# Side-chain changes in a nanobody against an ArsR family regulator

The target was an ArsR family transcriptional regulator from the Bacillus cereus group.

Target sequence: MLLHDYPLKTREILIVFDLLRVMNKDNVIQPGDKELYEICGYGGPRYFKKHLDKLIHLGIINKKEINKKVILTFNNRLVAAGELGPKIFT

Starting nanobody, numbered sequentially along the chain: QVQLVESGGGLVQAGGSLRLSCAASGFTFSRGIFAWYRQAPGKEREWVAAIDPDGGYTKYADSVKGRFTISRDNAKNTVYLQMNSLKPEDTAVYYCYVLIYGNYWGQGTQVTVSA

A model of the two together, with the target as the first chain:
Amino acid sequence: MLLHDYPLKTREILIVFDLLRVMNKDNVIQPGDKELYEICGYGGPRYFKKHLDKLIHLGIINKKEINKKVILTFNNRLVAAGELGPKIFT
Amino acid sequence: QVQLVESGGGLVQAGGSLRLSCAASGFTFSRGIFAWYRQAPGKEREWVAAIDPDGGYTKYADSVKGRFTISRDNAKNTVYLQMNSLKPEDTAVYYCYVLIYGNYWGQGTQVTVSA
């Protein structure tokens, strides 16, 4: 259990829930025409970015930038390591 | 090695209730954030509900809020979806999903609600 070192606070958990809501079948987070901070109930990007960066740092969210577009996925690098189990890349 | 097995689906009349179960194995269950999704024929998959690792926070799609309850029993490594006041619109294959530093899906269980 992550519990006694549980790295996520209420704010990050709630963000994860909203990102799961807009995740497509390929684990890509697709907010449509809205900004992610709007999807997650934030009035602007600054505090949201802090929490999103934590999720990226912990390896829960993978971020790529392609043609000036940011693409976020729930991290599938653990699957690419050849096992179906948690493994955190550093 | 990670496995999610959904069960409890079936045929029920409108207004009825069903409880879905998602039995999990192959990972530390108490580290998982779980969700239920559903997909009706010819429609996009939609998120239904989510629950955090200790069960302290839950969230629901507006279409099921007040009727569905997600819960978990960490001693039995099982997540539940209690579905009350079922409507024909709830007819779908229901999928369990877990996030534990990777993404894992169950096979799905069919729920059909007749008028």

All structures were predictions, and every effect on binding was assessed from these computed complexes rather than measured.

## G102T

G102T, in the binder's CDR3, left the modelled interface about level with the starting design, which remained the baseline. Glycine had only grazed target N75, whereas threonine rested against N76. The binder also moved, bringing its Y101 against target I60, but the new contacts gave no net benefit.

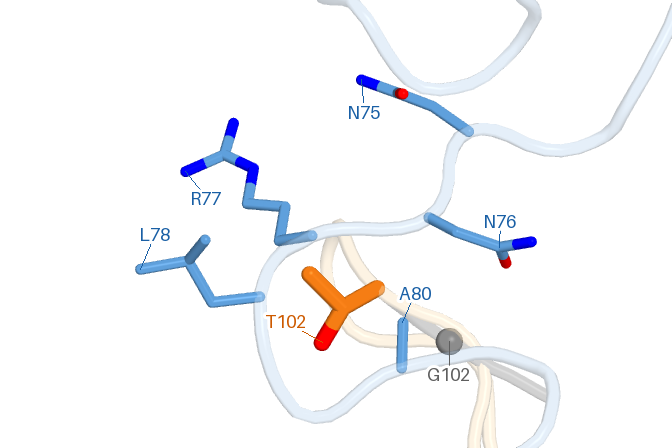
G102T beside target N75, N76, R77 and L78, with the old side chain gray, the new one orange and target residues blue. The close-ups each come from a single predicted structure, whose polar contacts are dashed; the text goes by what most predictions agree on, which may be fewer bonds.

## N103S

The modelled interface improved with N103S in CDR3, and this design became the baseline. Asparagine had leaned on target N27; serine hydrogen-bonded to the backbone of target N75 through both its hydroxyl and its own main chain. A compact side chain probably let the backbones meet. Binder W105 gained a hydrogen bond to target N27 and binder Y37 reached target M23, although binder Y57 lost its bond to target T10.

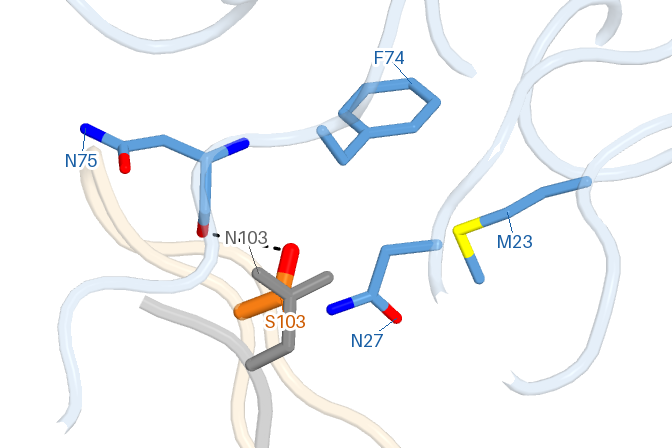
N103S with target M23, N27, F74 and N75.

## S103R

With S103R at the same position, the modelled interface deteriorated. Arginine gave up the bonds to target N75, instead bonding to the backbone of K25 and lying against N27. The binder shifted, and its W105 lost the bond to N27. New polar contacts elsewhere, including a salt bridge from binder R31 to target D5, apparently could not replace the close backbone pairing.

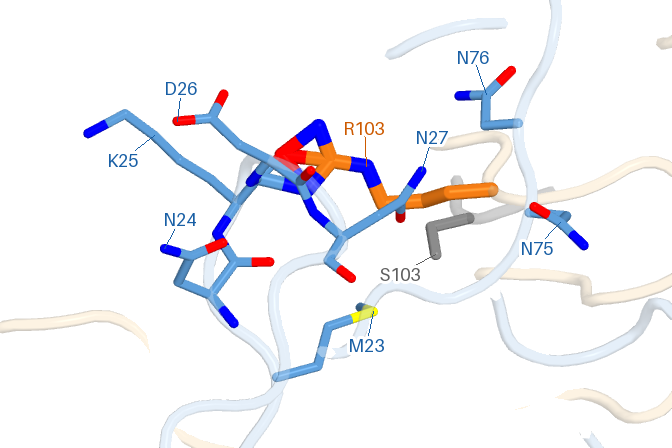
S103R near target K25, N27, N75 and N76.

## I33F

I33F, in CDR1, made the modelled interface worse. Isoleucine had sat against V16 and F17 on a target helix, and phenylalanine kept these contacts while adding I13. The contacts do not explain the decline, though a broad, rigid ring may fit this hydrophobic patch less well than a branched chain.

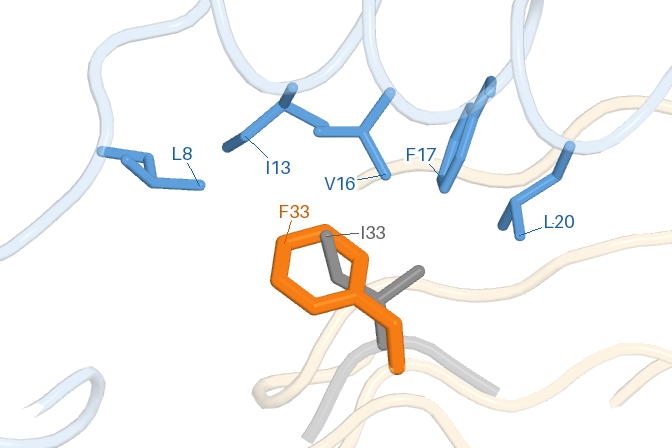
I33F among target I13, V16, F17 and L20.

## K59H

Changing CDR2 with K59H also caused the modelled interface to deteriorate. Lysine had lain along target F17 and formed a salt bridge with D18, despite the nearby positive charge of R21. Histidine, shorter and mostly neutral, only brushed these residues. The salt bridge and packing probably mattered more than any relief of repulsion.

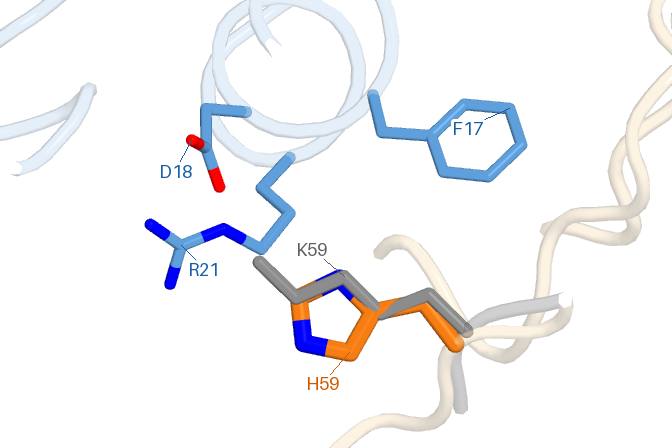
K59H facing target F17, D18 and R21.

## Y57F

Y57F, in CDR2, made little difference to the modelled interface and was not retained. Tyrosine had contacted target T10 and F17, while phenylalanine kept F17 alone. The hydroxyl therefore seemed dispensable as long as an aromatic ring remained.

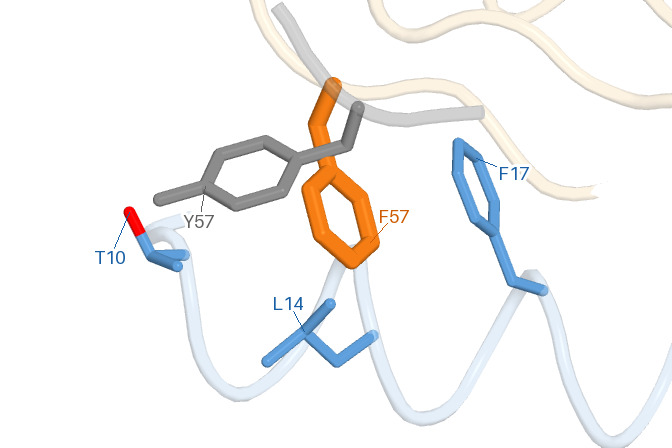
Y57F with target T10, L14 and F17.

## I33Q

The modelled interface deteriorated sharply with I33Q. The CDR1 isoleucine had covered target V16 and F17, but the glutamine design could not be placed reliably on the target. A polar amide is plausibly a poor partner for side chains that offer it no hydrogen bonds.

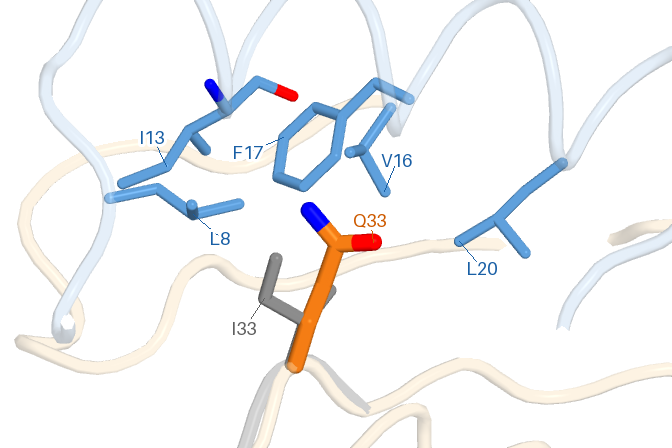
I33Q laid onto the earlier design's pose, near target I13, V16, F17 and L20.

## T28A

After T28A in CDR1, the modelled interface was essentially unchanged, and the baseline stood. Threonine had made no consistent target contact, and alanine merely skimmed target F89. A salt bridge appeared between binder R31 and target D5 without an overall gain.

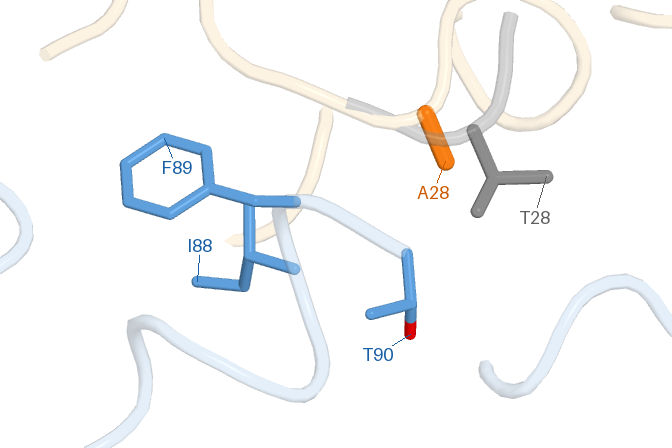
T28A near target I88, F89 and T90.

## Y101M

Y101M, in CDR3, gave a poorer modelled interface. Tyrosine had rested on target F89; methionine met target P7 and I60 as the binder repositioned. The flexible chain found hydrophobic partners, but perhaps supported the loop less well than the aromatic ring.

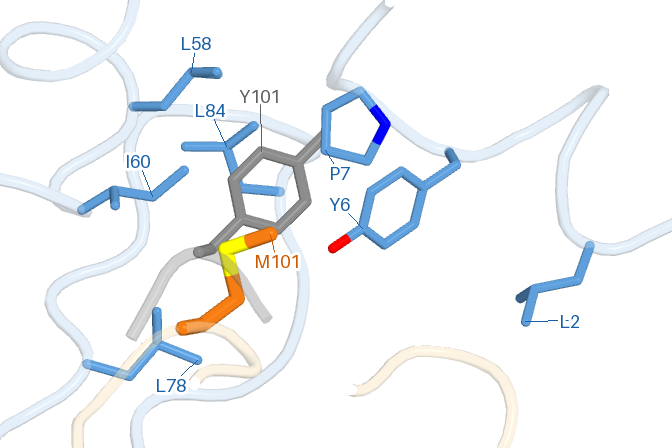
Y101M with target Y6, P7, I60 and L78.

## G32V

A large deterioration of the modelled interface followed G32V in CDR1. Glycine had no persistent contact with the target, yet valine left the complex without a dependable predicted arrangement. Lost contacts cannot account for this. The loop may need a backbone shape, or a tight space, that suits glycine and excludes a branched side chain.

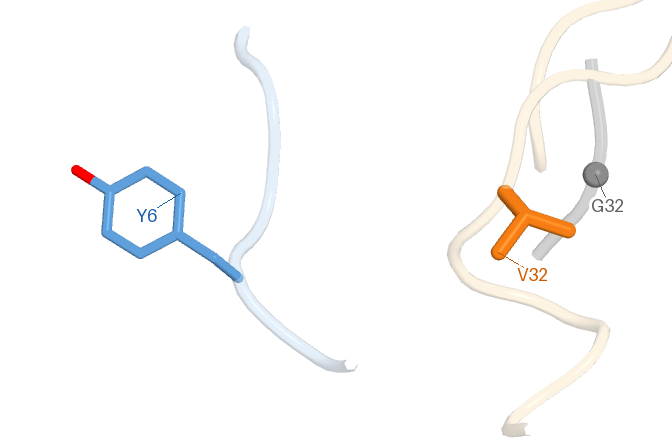
G32V near target Y6.

## I100G

I100G, in CDR3, improved the modelled interface and joined N103S in the baseline. Isoleucine had made only glancing contact with target Y6 and F89, and glycine was similarly marginal beside I88. The contacts offer no clear explanation; removing a little-used side chain may have let the loop settle more comfortably.

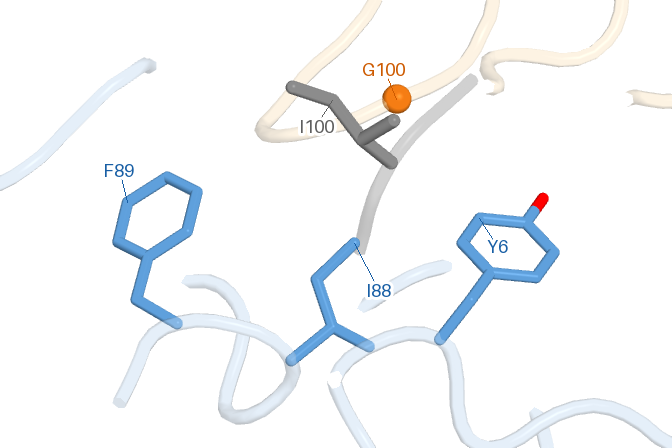
I100G with target Y6, I88 and F89.

## I33P

With I33P, the modelled interface became much worse. The CDR1 position lost target V16 and F17, and proline touched F89 instead. Binder L99 left target I60, S103 lost its main-chain pairing with target N75, and a bond to target N27 passed from W105 to Y97. Proline's constrained backbone may have spread the disruption, but the results for phenylalanine, glutamine and proline together suggested a need for isoleucine's shape as well as its hydrophobicity.

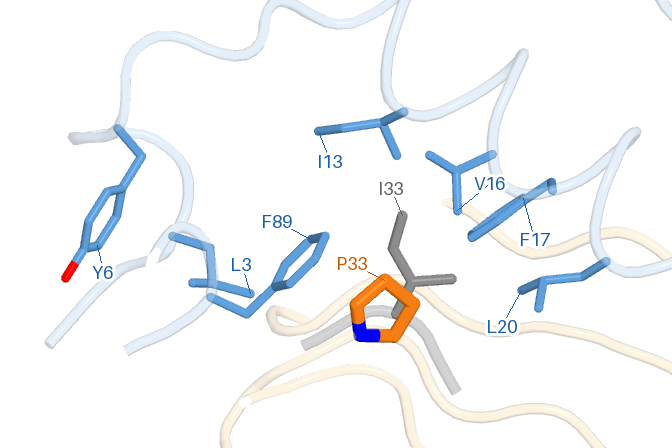
I33P among target V16, F17 and F89.

## S103T

The modelled interface improved with S103T in CDR3, which was carried forward. In the baseline, serine bonded to target N27 and to the backbone of N75. Threonine kept the N27 bond and paired its main chain with target N76 instead, while binder Y97 replaced W105 as a partner of N27. Unlike asparagine or arginine, both small hydroxyl residues allowed backbone pairing with this target loop, and threonine's branching may have steadied it.

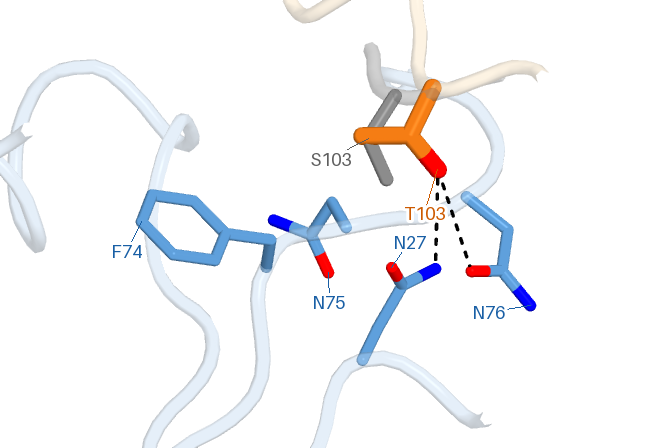
S103T beside target N27, F74, N75 and N76.

## T58S

T58S, in CDR2, neither helped nor harmed the modelled interface appreciably, so threonine stayed. Both residues lay at the fringe of target F17, suggesting that the methyl group contributed little. An added contact between binder Y104 and target L78 did not alter the result.

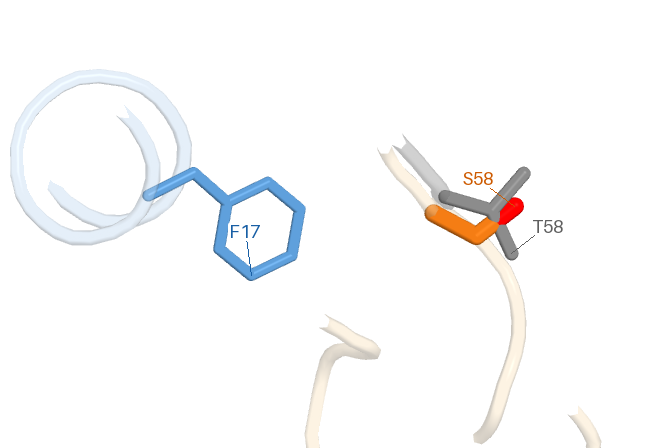
T58S near target F17.

## D52T

D52T caused the modelled interface to deteriorate. This CDR2 position contacted target F17 as either aspartate or threonine, but binder I33 lost target V16 and binder L99 lost target I60. Aspartate may have helped hold the neighbouring loops in position, a role its direct contact would not reveal.

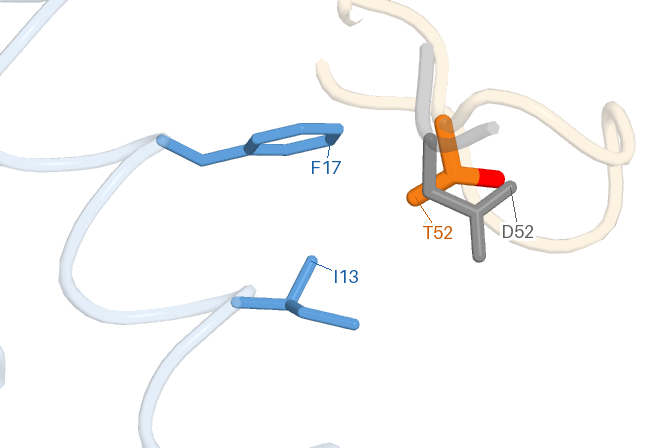
D52T with target I13 and F17.

## T28L

The modelled interface held steady with T28L in CDR1, and the change was not kept. Where threonine had no regular partner, leucine just reached target F89. Binder R31 gained contact with F89 and binder T103 with target N27, to no net effect. As with alanine, position 28 behaved as a tolerant, peripheral site.

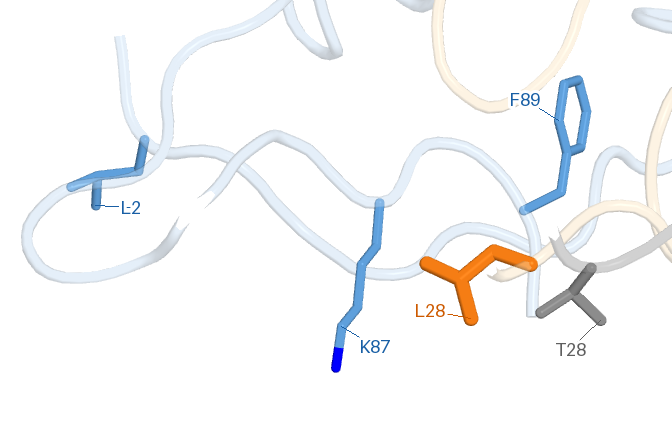
T28L near target L2, K87 and F89.

## D52R

D52R, in CDR2, made the modelled interface far worse. Arginine still met target F17, but the I33 and L99 contacts lost with threonine disappeared again, and binder Y57 also left target T10. Both replacements removed a short, acidic side chain, and arginine's bulk and opposite charge probably compounded the disturbance.

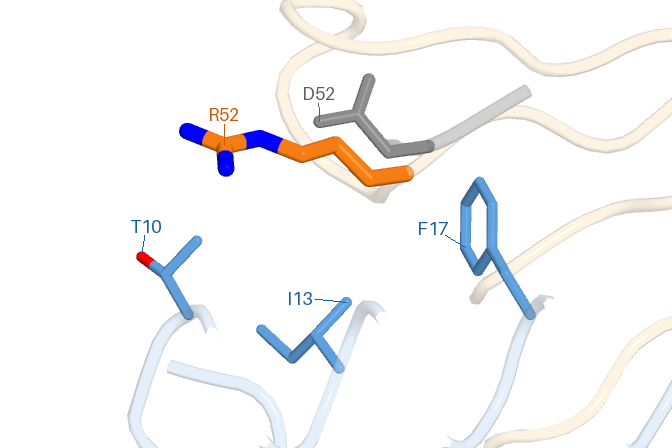
D52R with target T10, I13 and F17.

## G102S

Under G102S in CDR3, the modelled interface deteriorated. Glycine had skirted the target loop from N75 to L78; serine remained marginal and no longer reached L78. Binder I33 lost target V16, and binder R45 lost target K25. Since threonine had been neutral in the starting design, a strict need for glycine seems unlikely, and the cause remains uncertain.

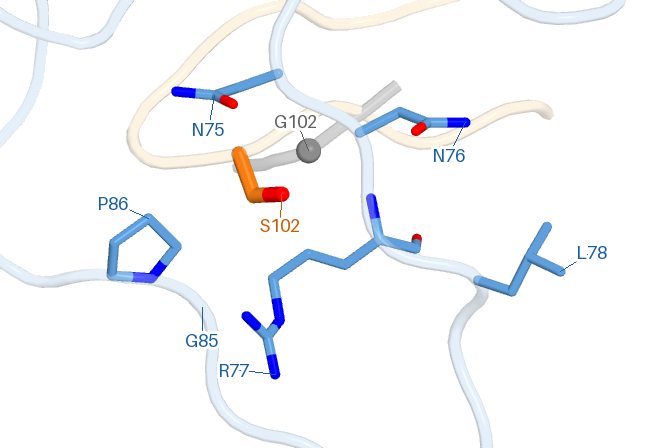
G102S beside target N75, N76, R77 and L78.

## The final design

The best design carried I100G/N103T, with position 103 reached by way of serine. Its modelled interface was far better than that of the starting nanobody, although the prediction was only moderately confident.

Final sequence: QVQLVESGGGLVQAGGSLRLSCAASGFTFSRGIFAWYRQAPGKEREWVAAIDPDGGYTKYADSVKGRFTISRDNAKNTVYLQMNSLKPEDTAVYYCYVLGYGTYWGQGTQVTVSA

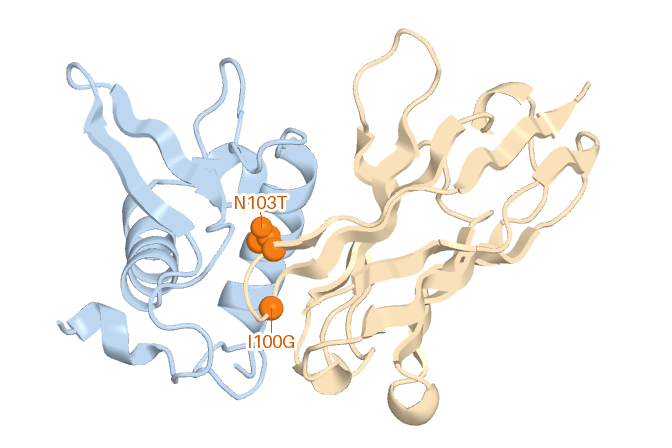
The final complex, with the target pale blue, the binder pale orange and the side chains that differ from the start as orange spheres.

## What the predictions favor

The predictions favor a binder that covers the target's helical face around V16, F17 and L20. Binder I33, A50, D52, Y57 and K59 surrounded F17. The preferred residues were isoleucine at 33, aspartate at 52, an aromatic ring at 57, and lysine at 59 for its salt bridge to target D18. Binder Y37, W47, Y97 and W105 covered the target stretch from L20 to K25, and L99 met target L3, I60 and F74, though these binder positions were never varied.

In CDR3, the models favor a small hydroxyl residue at 103, best of all threonine, which bonded to target N27 and paired with the backbone of N76. They also prefer glycine to isoleucine at 100 and tyrosine to methionine at 101, while neither replacement of G102 helped.

The changes predicted to be most damaging were glutamine or proline at 33, valine at 32 and arginine at 52. Phenylalanine at 33, threonine at 52, histidine at 59 and arginine at 103 are also best avoided. Positions 28 and 58 tolerated the changes tried but offered no predicted gain.